The target was a Snf7 family protein from Candidatus Bathyarchaeota, possibly a single domain of it. Its binding site combined one face of a helix with a segment much later in the chain, where a helix gives way to a loop.

Target sequence: MAKIMKNWSGEKEGSFIKKIEEKIHRTPSLQEKISDVIWKLKLQHEQLEHAILKMQRHDKELFEKCVEAQVAEDTAKATIYANECAEIRKMAKIILLSQLAIEKVMLRLETIQEFGNVFTELAPVSGVVKALKGKLAGVLPQVSYELDSIGELLNGMMVESGRVTNIDLPVETEGEESKKILGEASLIAEQKLKEKFPEMSSPEKTVQSIHEKTY

The starting design was a minibinder of 69 residues: SKKERRKKQLEKLLNSYQKQYQSRYKRYIAVAADDDDDDSEDEKESLEDQLESLQKAIKIVEKALKKLD

Here is the predicted structure of the unmutated complex.
Amino acid sequence: MAKIMKNWSGEKEGSFIKKIEEKIHRTPSLQEKISDVIWKLKLQHEQLEHAILKMQRHDKELFEKCVEAQVAEDTAKATIYANECAEIRKMAKIILLSQLAIEKVMLRLETIQEFGNVFTELAPVSGVVKALKGKLAGVLPQVSYELDSIGELLNGMMVESGRVTNIDLPVETEGEESKKILGEASLIAEQKLKEKFPEMSSPEKTVQSIHEKTY
Amino acid sequence: SKKERRKKQLEKLLNSYQKQYQSRYKRYIAVAADDDDDDSEDEKESLEDQLESLQKAIKIVEKALKKLD
């Protein structure tokens, strides 16, 4: 009882001051919920950074073995190690994309905290978080699980905000803005992938002699 | 010939790895000279790992080229 009342009391006092500066009838807990989402996203951003470093170390071991096998003319081993590197780098690209997209949505959430229309500005963020949950499910399941939880928080805030602001829009949200954020992150992630991993050597493929002279 | 083709292939690999090493080394010097913030520490570590891998790759290819001669 007292613990619950203390939480409510603190929020109500801050809400009165904020009502003077902002629109009336905003719930005080929404600002706190946005701050909580930002912190949770920062934690996932750090997990993604650590995952990239681990993948780079794993790739390093396989890359060196691939070079050794290639120089020893062991084509079977070189192919196996090259394929393993390719799988690590495929996962690393997804992680880099997710890290960059999370940076972009954290900046949007910080902006919403100060000046934005909470309902319509949360939709692109929710769309990005949901997409990243799907992309990471097979790569970093624990991060995907946490993004699912964050997505549920965002959805609840959108419903609460729409009810309080009397916005009667279903979520026809914009997938376009979410897609733009993800597309930009994907392009930068491709560039960063080249910077973080040595280029896999591709043996010069001898064109099999399919050259034919007809007379 | 088979020996010429292999030498050419190994020289192409060596040139590729040396070029990548030089590019990463330039970036590493720039990152290391610029600062002391936390974001650049992870980039320094990544570049150090890449430089080590490329150096090993260069040595492996150089050793194989010596054996051909």

All structures and outcomes described here came from computational prediction, not measurement, and real binding may differ.

In the starting complex, the binder's first helix set Tyr17 against the target's Phe63 and Val67, while Gln20 and Arg24 hydrogen-bonded to the target backbone between Lys194 and Glu199. The second helix followed the target's helical face as far as Val71. Each candidate was made from and compared with the current lead, initially this design.

The first candidate, R27V, left predicted affinity essentially unchanged and was not retained. Arg27, in the first helix, had rested against the target's Glu195 and hydrogen-bonded to its backbone. Valine made no lasting contact, and binder Ser53 also lost its hydrogen bond to target Glu64, so these interactions appeared dispensable.

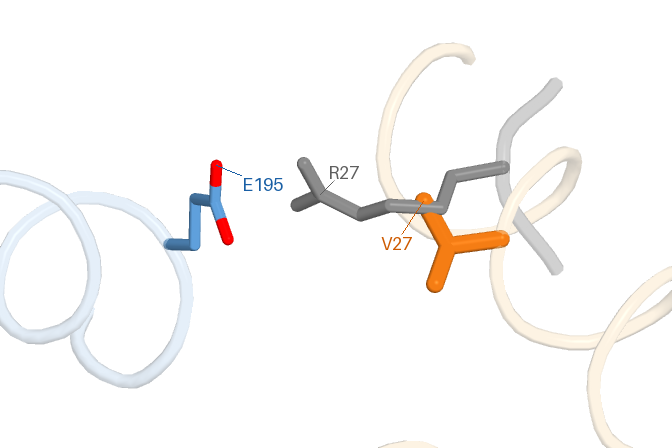
R27V beside target Glu195, with the old side chain in gray, the new one in orange and the target's residues in blue. In every panel, a dashed line is a polar contact in that particular model; the discussion ignores those that don't recur across predictions.

With V61W, the design was expected to be a far weaker binder. Val61, in the second helix, had only grazed the target's Val67 and Val71. The variant could not be docked reliably, perhaps because the indole ring needed more room than this position offered.

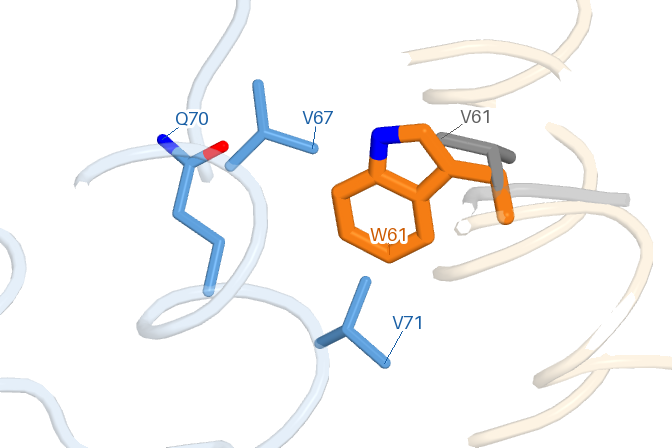
V61W with target Val67, Gln70 and Val71.

S46R was predicted to diminish binding. Ser46, in the second helix, had hydrogen-bonded to the target's Gln56. A long, cationic side chain may have been a poor substitute at such short range, although the variant's placement was too uncertain to tell.

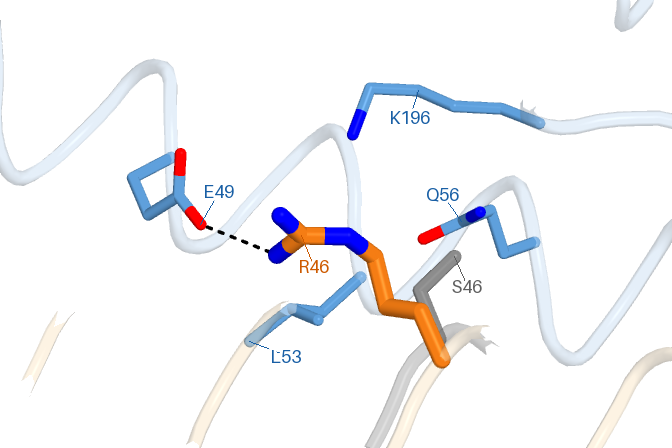
S46R with target Glu49, Leu53, Gln56 and Lys196.

Predicted affinity decreased sharply with A64L. Ala64, late in the second helix, had lain against the target's Val71. No dependable complex emerged with leucine, whose extra bulk plausibly held the helices apart.

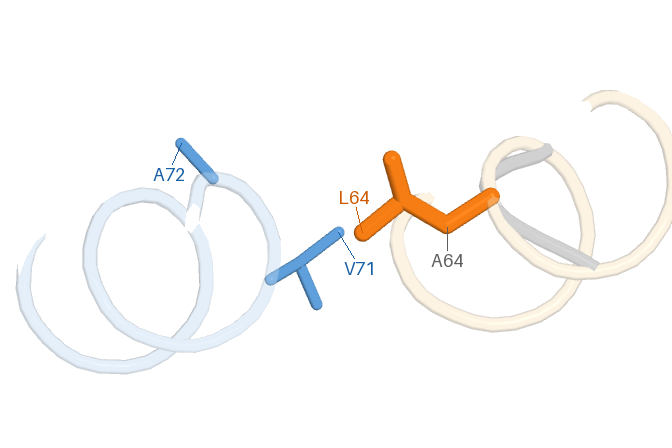
A64L, overlaid on the earlier design's pose, near target Val71 and Ala72.

Q20E was predicted to be severely damaging. Gln20, in the first helix, had leaned on the target's Glu199 and hydrogen-bonded to its backbone, whereas the variant had no well-defined binding mode. Repulsion between the carboxylates may have been more than this particular interface could absorb.

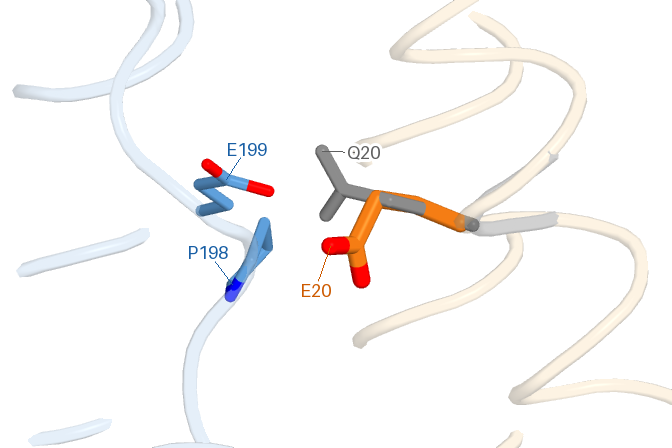
Q20E, overlaid on the earlier design's pose, near target Pro198 and Glu199.

The replacement L54Q was expected to reduce affinity. Leu54, in the second helix, had covered Pro198 in the target's loop. The variant's orientation was uncertain, but a polar amide was probably a poorer partner for the nonpolar proline ring. The starting design remained the current lead.

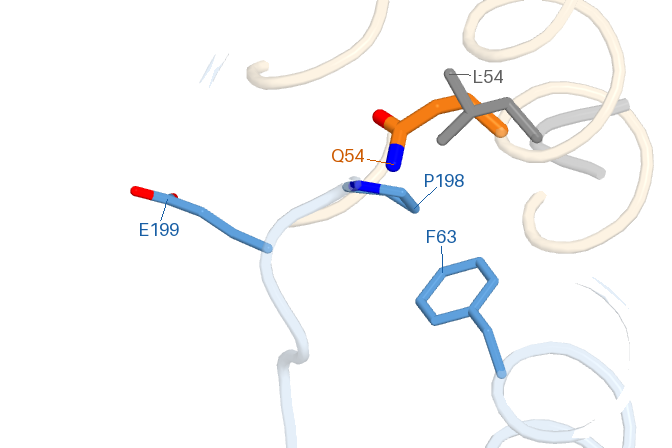
L54Q with target Phe63, Pro198 and Glu199.

S46E+Q50K was predicted to be tolerated, without benefit. In the second helix, Glu46 exchanged serine's hydrogen bond to target Gln56 for a salt bridge with Lys196. Gln50 had bonded to the backbone of target Glu195 and Lys196; Lys50 instead reached that of Lys194 and Phe197, and lay along Phe197 and Pro198. The binder shifted, relieving its Asp42 of proximity to target Glu49, but breaking Arg24's bonds to the target backbone and leaving its Glu43 and Glu46 near target Glu195. Gains and losses apparently cancelled, and the pair was set aside.

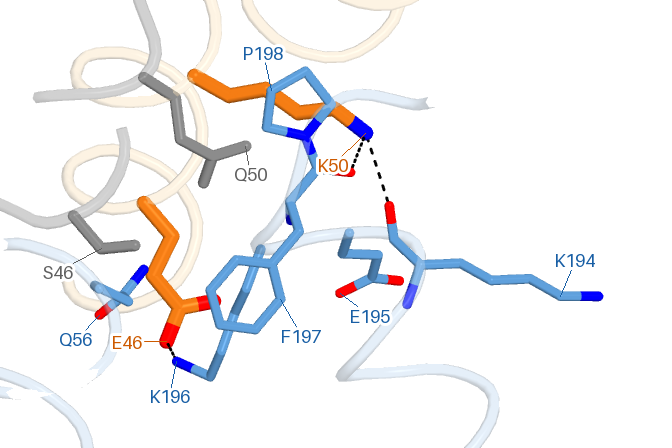
S46E+Q50K with target Gln56 and Lys194 through Pro198.

L13R+S53A was predicted to boost binding and became the current lead. In the first helix, Leu13 had simply touched the target's Ser201, whereas Arg13 hydrogen-bonded to that residue's backbone and to Gln70, against which it also packed. In the second helix, Ala53 gave up serine's hydrogen bond to target Glu64 but kept Phe63 and gained Lys60 as a neighbor. Arginine's reach and alanine's helix-favoring, nonpolar character could each have helped, but their contributions could not be separated.

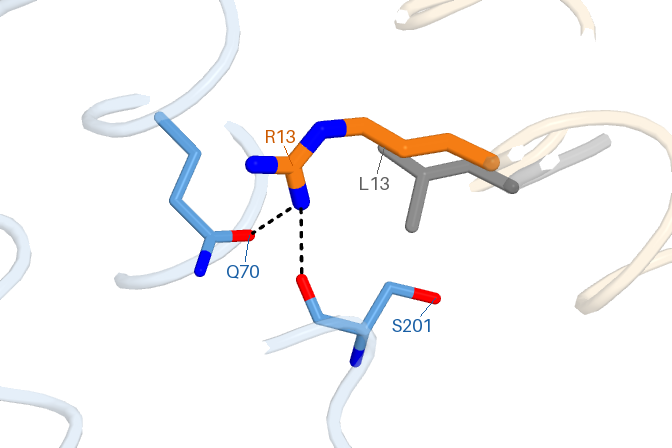
L13R with target Gln70 and Ser201.

For Q20Y+A57I, predicted affinity decreased greatly. The pair removed the glutamine bonded to the backbone of target Glu199 and enlarged the second-helix alanine that sat against target Val67. Either larger side chain might have crowded the interface, but no trustworthy complex was obtained, and neither could be blamed alone.

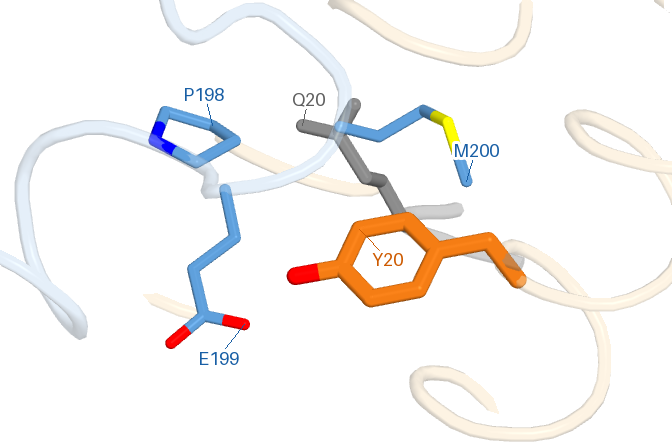
Q20Y with target Pro198, Glu199 and Met200.

N15L+K19R made no appreciable difference to predicted binding and was not carried forward. Neither of these first-helix positions engaged the target consistently, before or after replacement.

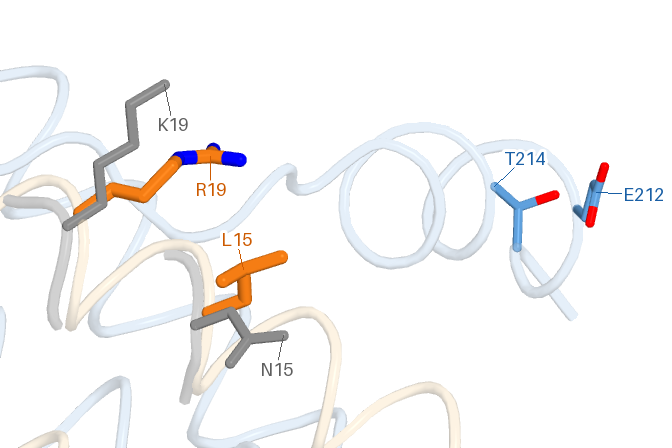
N15L+K19R with target Glu212 and Thr214.

R13W was expected to enhance affinity greatly, and this candidate became the current lead. Tryptophan surrendered arginine's hydrogen bonds but spread across the target's Gln70, Val71 and Ser201, bridging the helix and the loop. Binder Tyr17 also gained a hydrogen bond to target Ser201, and binder Ala57 met target Phe63. A broad, rigid ring probably filled this junction better than either leucine or arginine.

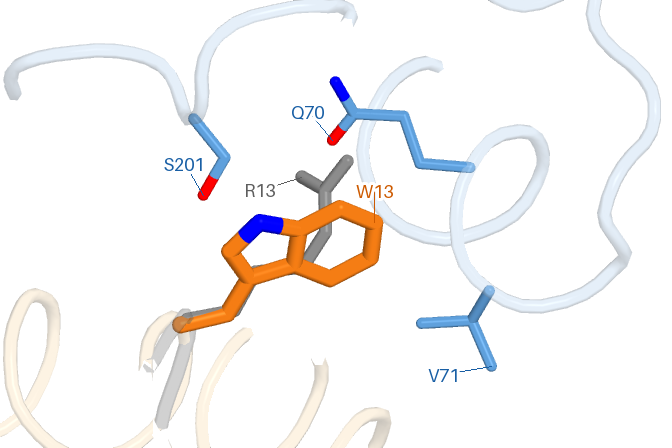
R13W with target Gln70, Val71 and Ser201.

D49I was predicted to be advantageous and was kept in the current lead. Asp49, in the second helix, had contacted only the target's Lys60, while isoleucine lay against Gln56, Arg57 and Lys60. These polar residues have hydrocarbon stems, which likely offered it a nonpolar bed. Binder Glu45 also came against target Leu53. The predicted gain came despite the loss of salt bridges from binder Glu52 and Lys56 to target Lys60 and Glu64, respectively.

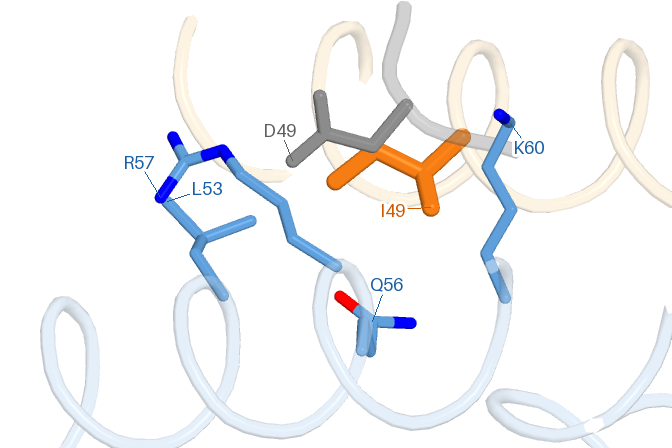
D49I with target Leu53, Gln56, Arg57 and Lys60.

With Q50E, predicted affinity held steady, and glutamine was retained. Its hydrogen bonds to the backbone of target Glu195 and Lys196 gave way to bonding at Phe197, with glutamate lying against Lys196 and Phe197. New hydrogen bonds from binder Arg24 to the Phe197 backbone, and from binder Ser46 to Lys196, may have compensated.

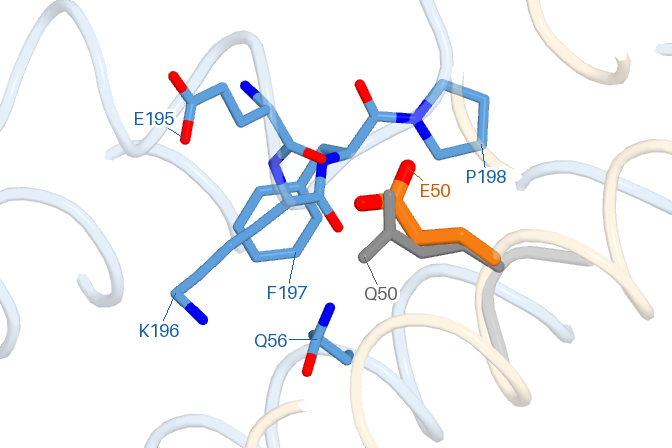
Q50E with target Gln56 and Glu195 through Pro198.

The R6V candidate was expected to be neither a stronger nor a weaker binder and was not adopted. Arg6, early in the first helix, had formed a salt bridge with target Glu73 and a hydrogen bond to the Val71 backbone. Valine scarcely reached Glu73, but binder Lys2 took over the salt bridge, possibly masking the loss.

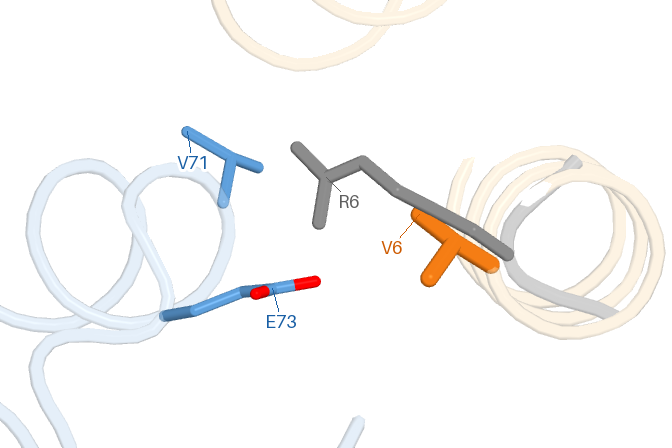
R6V with target Val71 and Glu73.

I29Q was predicted to be neutral, leaving the current lead in place. Neither isoleucine nor glutamine at this first-helix position made persistent contact with the target, so the change in polarity presumably mattered little.

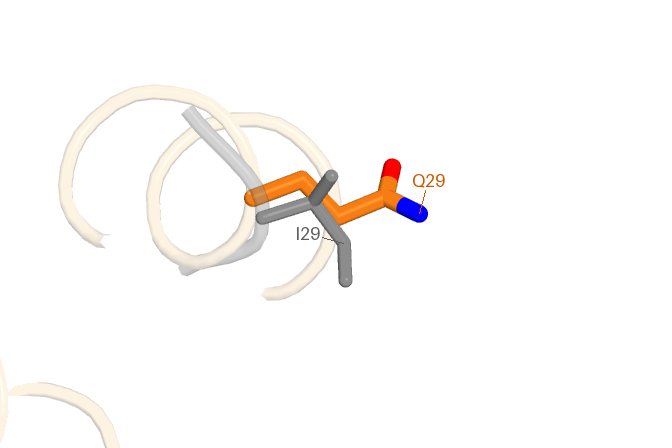
I29Q, with no target residue near enough to be drawn.

The charge reversal E52R had little effect on expected affinity and was not kept. In the current lead, Glu52 of the second helix merely brushed the target's Lys60 and Glu64. Arginine did the same, suggesting that charge counted for little at this edge.

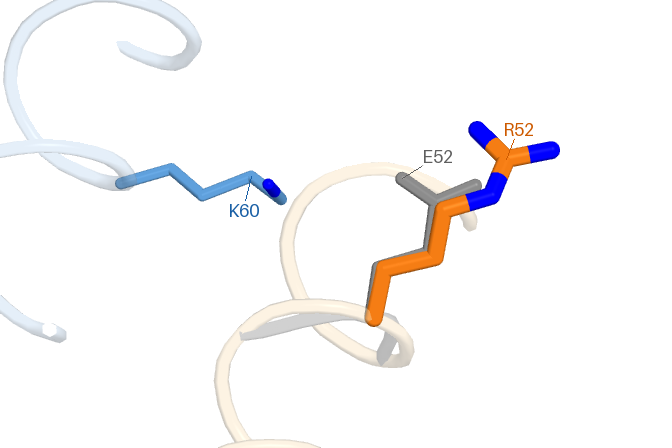
E52R beside target Lys60.

A64G was predicted to be tolerated but offered no advantage, so alanine stayed. By this stage Ala64 made only glancing contact with the target's Val71, as did glycine. Taken with the earlier leucine result, this suggested that smallness mattered more here than the methyl group's contact.

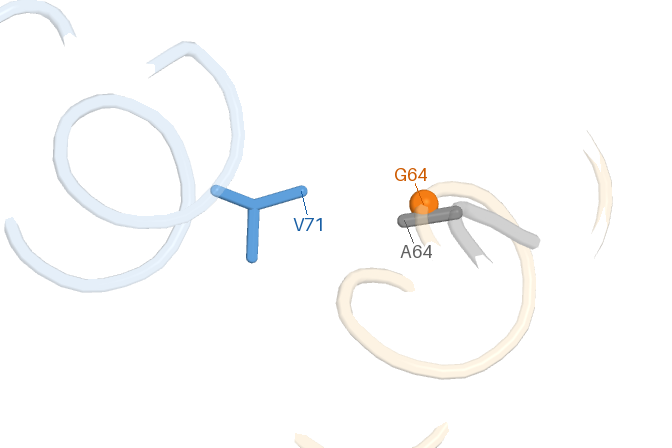
A64G beside target Val71.

Q20E, now made in the current lead, left predicted binding about the same and was not taken up. Like glutamine, Glu20 rested on the target's Glu199 and bonded to its backbone, despite the neighboring negative charges, while binder Gln50 lost its bond to the backbone of target Lys196. The same replacement had been predicted to be severely damaging in the starting design. Packing acquired since then may have steadied the complex, though the local contacts alone did not explain the difference.

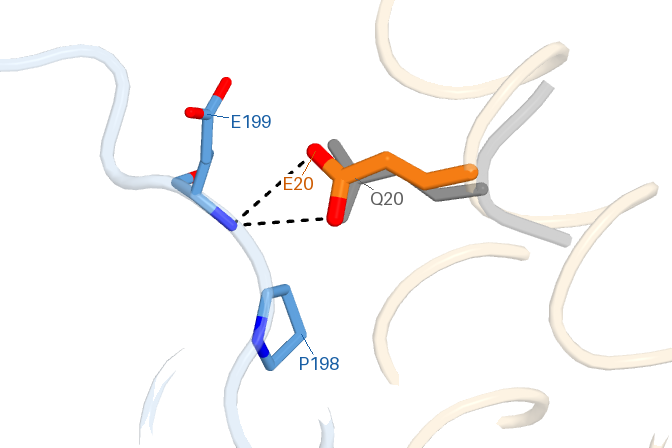
Q20E with target Pro198 and Glu199.

The best design overall carried L13W+D49I+S53A. It had a confidently modelled interface and was expected to be a far stronger binder than the starting design.

Final sequence: SKKERRKKQLEKWLNSYQKQYQSRYKRYIAVAADDDDDDSEDEKESLEIQLEALQKAIKIVEKALKKLD

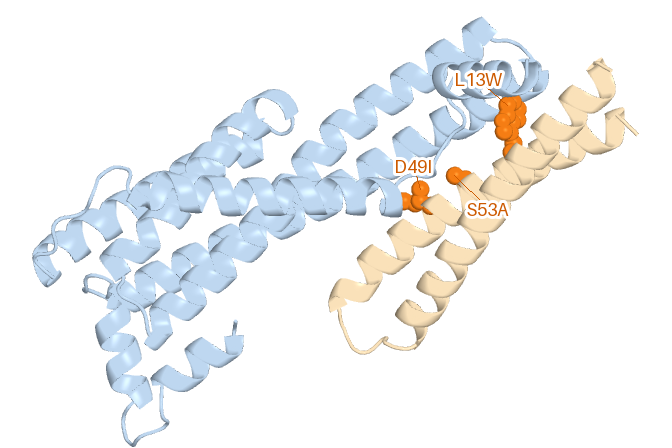
The final complex, with the target in pale blue, the binder in pale orange and the side chains that differ from the start as orange spheres.

Against this target, the predictions favored close nonpolar packing, most clearly from a large aromatic at binder position 13, spanning target Gln70, Val71 and Ser201, and a branched aliphatic at position 49, against target Gln56, Arg57 and Lys60. Between them, the binder's Tyr17, Ala53, Ala57 and Ile60 covered the strip formed by target Phe63, Val67 and Val71. Along the target's loop and the helix end preceding it, the preferred design placed nonpolar Leu54 on target Pro198 and offered hydrogen bonds to the backbone from polar side chains at binder positions 20, 24 and 50.

The predictions disfavored bulk at binder positions 61 and 64, arginine at 46, glutamine at 54, and the joint enlargement of 20 and 57, while an acid at 20 was tolerated only in the improved design. Changes to peripheral charges or to residues off the interface made little predicted difference.